Reading a nanobody interface, substitution by substitution

The starting design is a 120-residue nanobody that sits against helices and loops of its target, a helix-turn-helix (HTH) DNA-binding protein.

Target sequence: MAGVRLKSHARIVITAVMEQEGWSQARVAANARCSKAFVGHLISGRRDSCTPELAARIARSLGVSPRVLFAASVSSDR

Starting design: QLQLVESGGGLVQPGGSLRLSCEASGFTVSTYDIGWYRQAPGKQRELVAYIARRGITAYADSVKGRFTISRDNAKNTVYLQMNSLRPEDTAIYYCAKHEPYSWNPADDYWGKGTPVTVSS

Co-folded model of the target and the binder:
Amino acid sequence: MAGVRLKSHARIVITAVMEQEGWSQARVAANARCSKAFVGHLISGRRDSCTPELAARIARSLGVSPRVLFAASVSSDR
Amino acid sequence: QLQLVESGGGLVQPGGSLRLSCEASGFTVSTYDIGWYRQAPGKQRELVAYIARRGITAYADSVKGRFTISRDNAKNTVYLQMNSLRPEDTAIYYCAKHEPYSWNPADDYWGKGTPVTVSS
Repeated sequence: MAGVRLKSHARIVITAVMEQEGWSQARVAANARCSKAFVGHLISGRRDSCTPELAARIARSLGVSPRVLFAASVSSDR
Repeated sequence: QLQLVESGGGLVQPGGSLRLSCEASGFTVSTYDIGWYRQAPGKQRELVAYIARRGITAYADSVKGRFTISRDNAKNTVYLQMNSLRPEDTAIYYCAKHEPYSWNPADDYWGKGTPVTVSS
């Protein structure tokens, strides 16, 4: 199943939005309807992929274009 | 008829300043996310500064405190004020429009770029 993958600069944008808005990881997660742990894993680098639907909700929650944060990933067996 | 035209690049000494302009035609800059990117020879294109349509700004760590992105809606233009320039800032600088809520790469639009050289 193909998903989307965070771009190298995505964490810069995510962090800047959260800092300027005063938003917690929990608030971003609630708006995107995902777990707080998932948002934390994206920011820390422990996870860099998700479904396109979740990626779109995260981008909308942050008020930014999804293509700034994510790119389509190519499936890999390894 | 979409156009993004970058200007303001050139040769500058370390410690100097430049102001880059990204003038848009065929769309309204305030309804899209706009980013300034740069690419040095042999390196990948990297985000420098970003302004979301809602006005939130973001900066790469390497330029934070030295560069400021801003938007003038009356002129339909996004600016990048670059202060305290360093040789490592040497690159071609591009502005790009990012379509809100779109996964289609064809909905992003890139200018041709403006070269910046920082050299003593």

All structures and binding changes here are computational predictions rather than observations. Residues are numbered sequentially along each chain, not by an antibody scheme.

The binder's CDR2 loop lies over target V13, V17, Q20, E21, V64 and V68, and framework residue L47 meets target H9. Binder D33 in CDR1 hydrogen-bonds to the backbone of target S65, while CDR3 reaches target residues including R60, P66 and R67. Each trial modifies the current lead, initially this design, and is compared with it.

Q: Might the A52L+P105M variant be expected to bind the target more poorly?

A: No; predicted binding is similar. Both positions go from grazing the target to resting against it, L52 on target V64 and M105 on target R67. Binder Y50 loses its own contact with V64, and the pair is not kept.

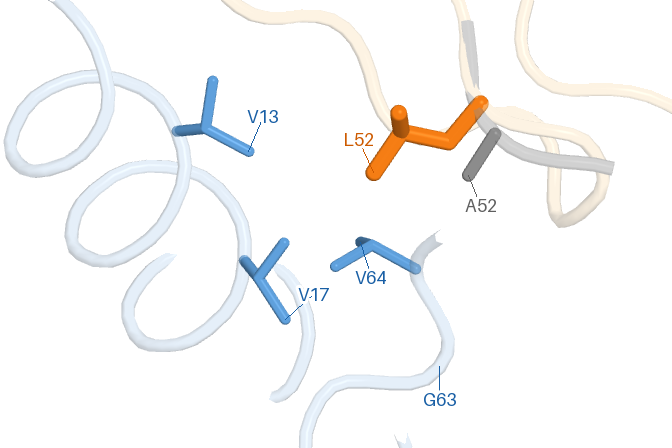
A52L beside target V13, V17, G63 and V64, with the old side chain gray, the new one orange and target residues blue. Only one of the repeated predictions is pictured each time, with dashes for its possible hydrogen bonds; the description keeps to bonds found in a majority of the models.

Q: True or false: I56V is predicted to make the nanobody a weaker binder.

A: False; computed binding barely shifts. The smaller valine still covers target V17 and E21 and also meets Q20, so isoleucine's extra carbon seems dispensable. The current lead keeps I56.

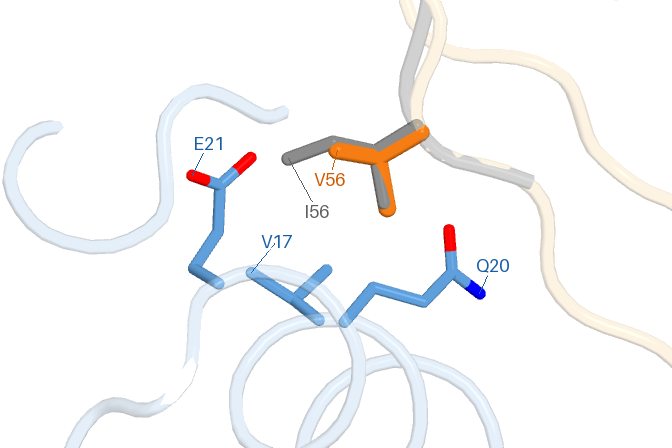
I56V with target V17, Q20 and E21.

Q: Does W103L weaken the modelled interaction with the target?

A: No, the modelled interaction tightens greatly. In CDR3, tryptophan lies against target V4, A55, P66 and F70, whereas leucine meets P52, A55 and P66. This nonpolar patch may accommodate a compact branched chain better than a broad, rigid ring. W103L joins the current lead.

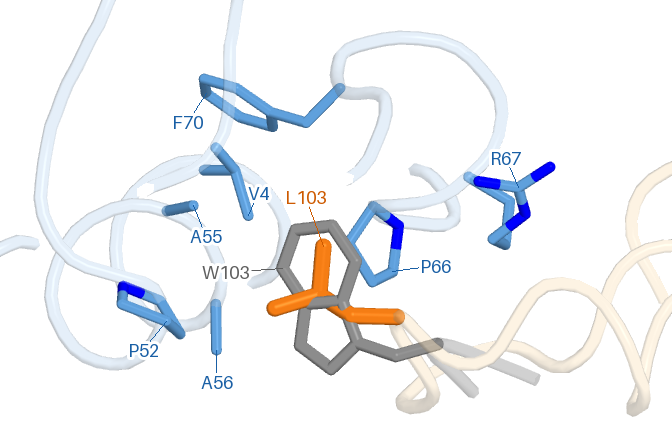
W103L among target V4, P52, A55, P66 and F70.

Q: Would D33S+P100V be predicted to bind less well than the current lead?

A: Yes, far less well in the prediction. Serine gives up aspartate's hydrogen bond to the backbone of target S65, while binder position 100 only skims the target before and after. This trial cannot divide the blame, and neither substitution is kept.

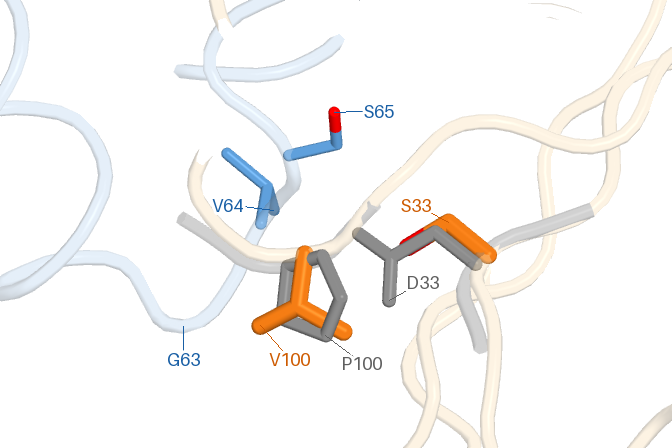
D33S+P100V near target G63, V64 and S65.

Q: Is the A52T variant likely to gain or lose predicted affinity?

A: It is predicted to gain. Threonine, like alanine, only brushes target G63 and V64, and binder Y50 loses its contact with V64 and a hydrogen bond to target S65. The contacts do not explain the gain. A52T is carried forward.

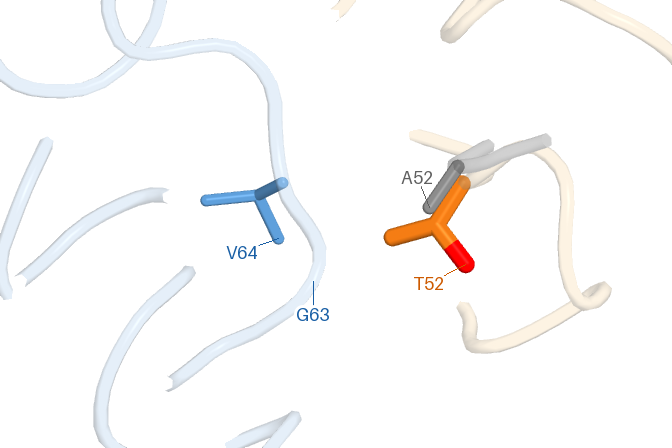
A52T beside target G63 and V64.

Q: Might D33L be expected to bind more poorly?

A: Yes, much poorer binding is expected. A leucine side chain cannot reproduce aspartate's hydrogen bond to target S65, which may be the reason, but the variant cannot be placed reliably on the target. D33 stays.

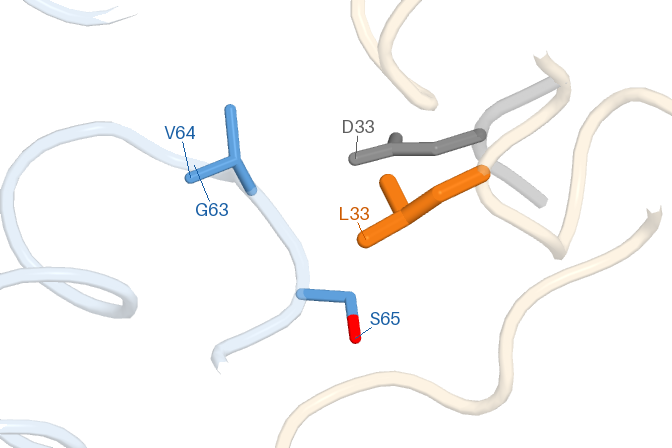
D33L with target G63, V64 and S65.

Q: True or false: Y50I+Y101D gives a weaker predicted binder.

A: False, it is predicted to be stronger. Binder I50 keeps tyrosine's contact with target V68 but lets go of V13. At binder position 101, a ring lying against target R60 gives way to a salt bridge with it. Both substitutions enter the current lead, though this trial alone cannot credit either.

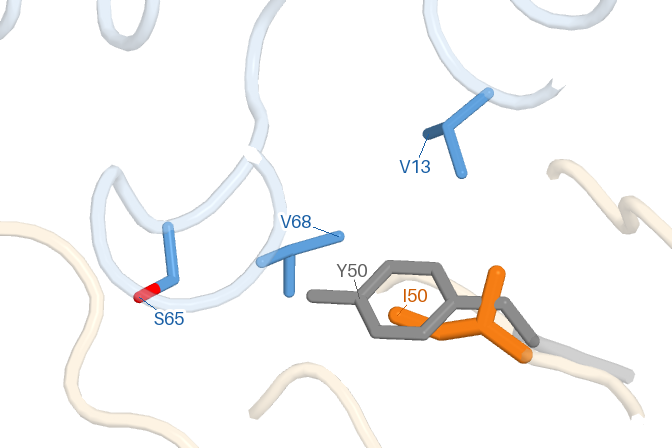
Y50I with target V13, S65 and V68.

Q: Does R53T weaken the computed interaction?

A: No, the computed interaction is essentially unaffected. Arginine's hydrogen bond to the backbone of target G63 dwindles to a glancing contact, suggesting that the bond contributes little. The current lead retains R53.

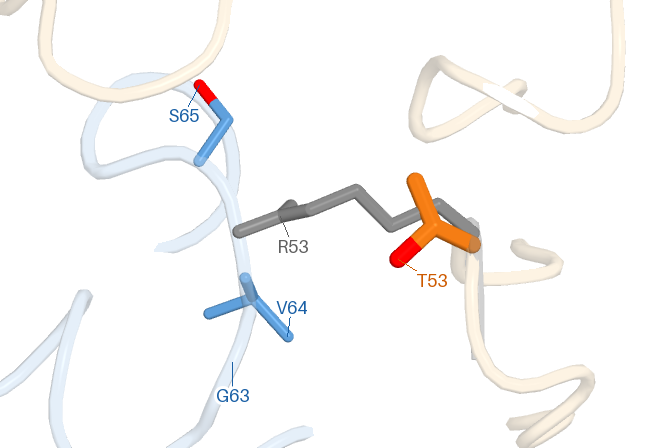
R53T near target G63, V64 and S65.

Q: Would D33V+D108Y be expected to bind less well than the current lead?

A: Yes, predicted binding falls steeply. The pair removes two carboxylates, one hydrogen-bonded to target S65 and the other salt-bridged to target R67. Either loss could matter, and no trustworthy arrangement emerges to show new contacts. Both aspartates stay.

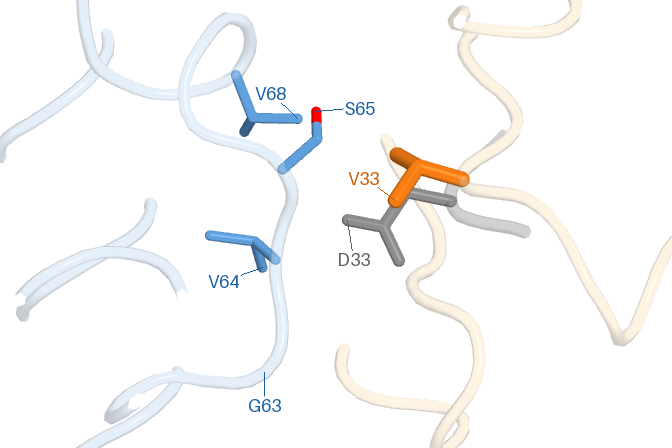
D33V with target G63, V64, S65 and V68.

Q: Is Y59F likely to raise or lower predicted affinity?

A: Likely neither; predicted affinity holds. Both rings make only marginal contact with target I12, so the tyrosine hydroxyl appears to matter little. The substitution is not adopted.

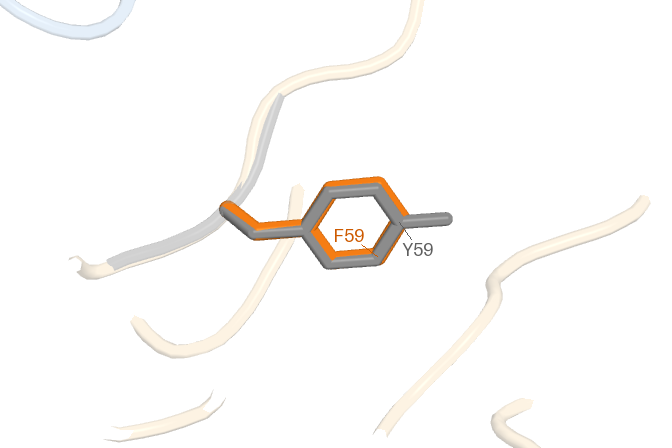
Y59F, with no target residue close enough to be drawn.

Q: Might D101Y be expected to bind more poorly?

A: No; binding is expected to be similar. The restored tyrosine leans on target R60 in place of the salt bridge, and arginine can partner either a ring or an acid. This points to Y50I as the source of the earlier paired gain. The current lead keeps D101.

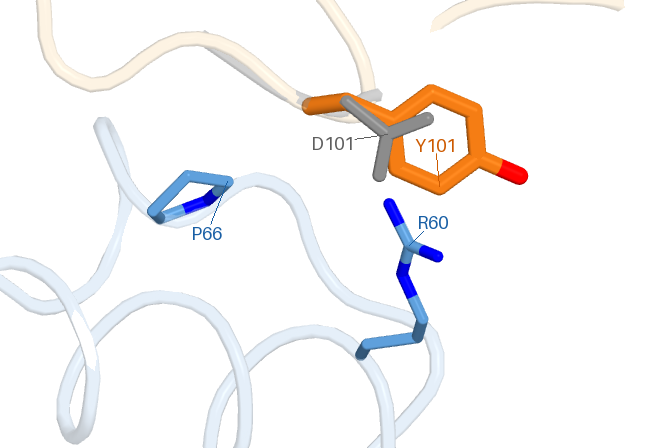
D101Y beside target R60 and P66.

Q: True or false: D33S alone makes a weaker predicted binder.

A: True, it is predicted to be far weaker, although serine here keeps a hydrogen bond to the backbone of target S65. Binder R53 loses its bond to target G63, but R53T tolerates that loss. Aspartate's charge or geometry may matter in a way these contacts do not reveal. D33 remains.

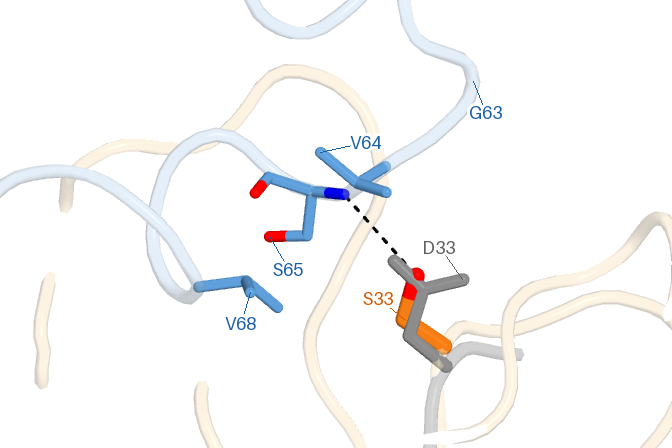
D33S with target G63, V64, S65 and V68.

Q: Does L103G weaken the modelled interaction?

A: Yes, the modelled interaction weakens. In the current lead, leucine nestles against target V4, P52 and P66, while glycine merely grazes P66 and R67. Removing the side chain probably leaves the nonpolar patch uncovered and may loosen the loop. L103 stays.

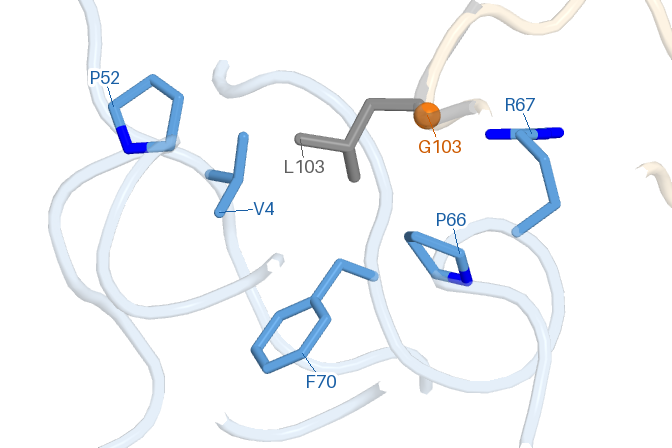
L103G among target V4, P52, P66 and R67.

Q: Would S102E+D108Q be predicted to bind less well than the current lead?

A: Yes, predicted binding is far poorer. Binder position 102 remains peripheral, but neutral Q108 forfeits the salt bridge to target R67, and binder D101 loses its bridge to target R60. Lost charge pairing is a plausible cause, though the two substitutions are not separated here. Neither is kept.

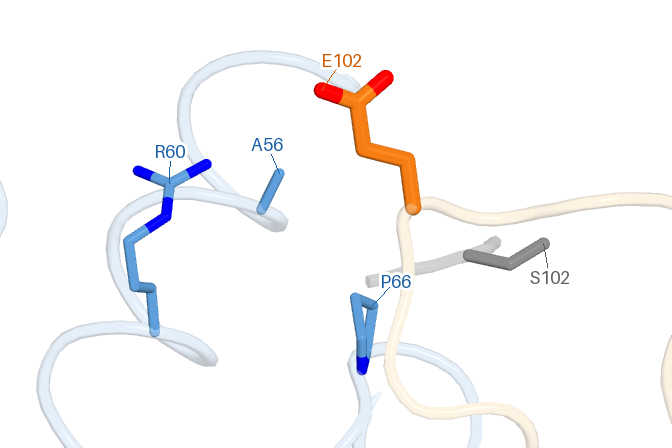
S102E near target A56, R60 and P66.

Q: Is I50L likely to gain or lose predicted affinity?

A: Likely neither; computed affinity holds. Leucine keeps the contact with target V68 and adds V13, so either aliphatic side chain seems to suit these valines. I50 remains.

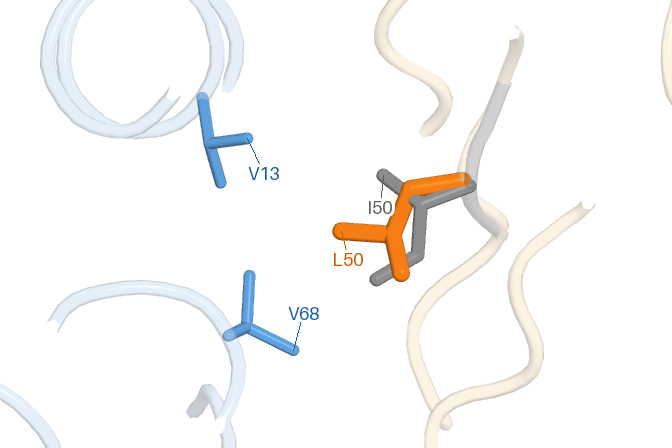
I50L with target V13 and V68.

Q: Might R54H be expected to bind more poorly?

A: No; similar binding is expected. Arginine's salt bridge with target E21 is exchanged for histidine resting on target G63. The bridge may be worth little, or the new contact may offset it. The current lead keeps R54.

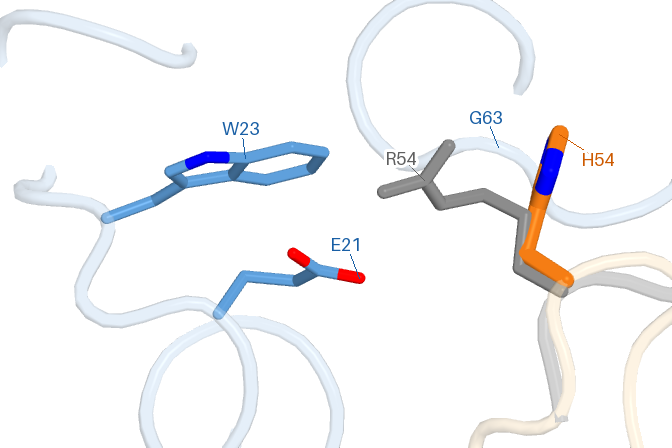
R54H with target E21, W23 and G63.

Q: True or false: R53L+I56L weakens predicted binding.

A: False; the prediction barely shifts. Binder L53 drops the hydrogen bond to target G63 and finds no lasting partner, while L56 covers target V17, Q20 and E21 as isoleucine does. This fits the tolerance already seen at both positions. Neither is adopted.

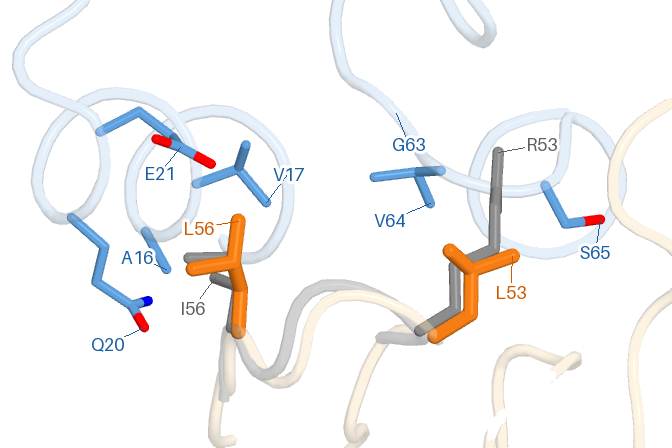
R53L+I56L near target V17, Q20, E21 and G63.

Q: Does D108G weaken the computed interaction?

A: Yes, the computed interaction weakens sharply. Aspartate both lies against target R67 and pairs with its charge, whereas glycine makes no sustained contact. This isolates position 108 and suggests that its salt bridge is important. D108 stays.

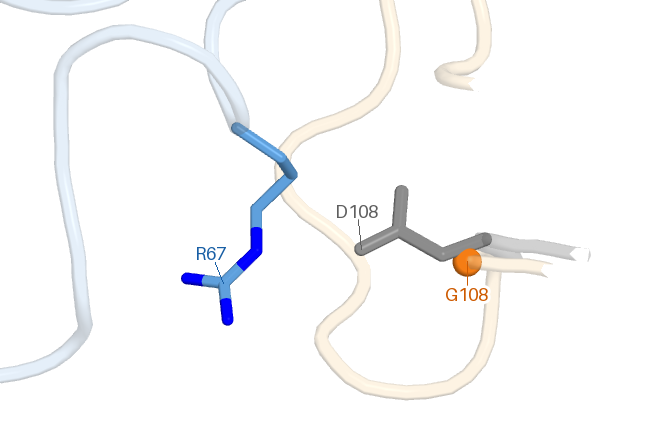
D108G beside target R67.

The best design overall carries Y50I+A52T+Y101D+W103L. It is predicted to bind far better than the starting design, and its interface is modelled with confidence.

Final design: QLQLVESGGGLVQPGGSLRLSCEASGFTVSTYDIGWYRQAPGKQRELVAIITRRGITAYADSVKGRFTISRDNAKNTVYLQMNSLRPEDTAIYYCAKHEPDSLNPADDYWGKGTPVTVSS

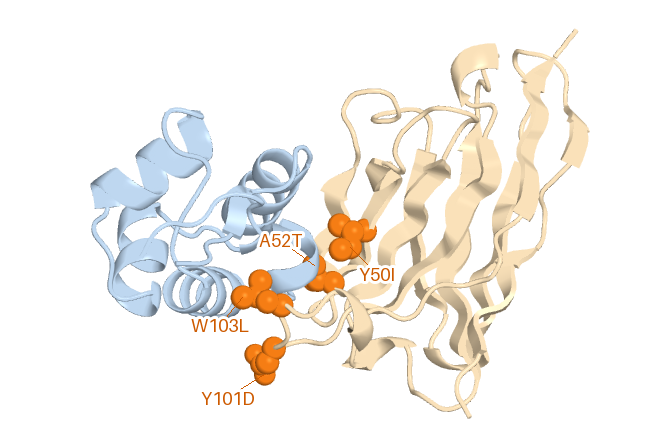
The whole final complex, with the target pale blue, the binder pale orange and side chains that differ from the start as orange spheres.

Against this target, the predictions favor two binder aspartates: D33 at the backbone of target S65, and D108 paired with target R67. Avoid replacing them, since every variant that does so, whether with a polar or a nonpolar residue, has far poorer predicted binding.

They also favor medium-sized aliphatic side chains on the nonpolar patches. Binder position 103, facing target V4, P52 and P66, does better with leucine than with bulky tryptophan or tiny glycine. Binder position 50 suits isoleucine or leucine against target V68. Threonine is preferred to alanine at binder position 52, for reasons the contacts leave open.

Binder positions 53, 54, 56, 59 and 101 tolerate the alternatives tried. Salt bridges are therefore not all alike in these predictions: those to target E21 and R60 can be traded for other contacts, while the one to R67 appears worth preserving.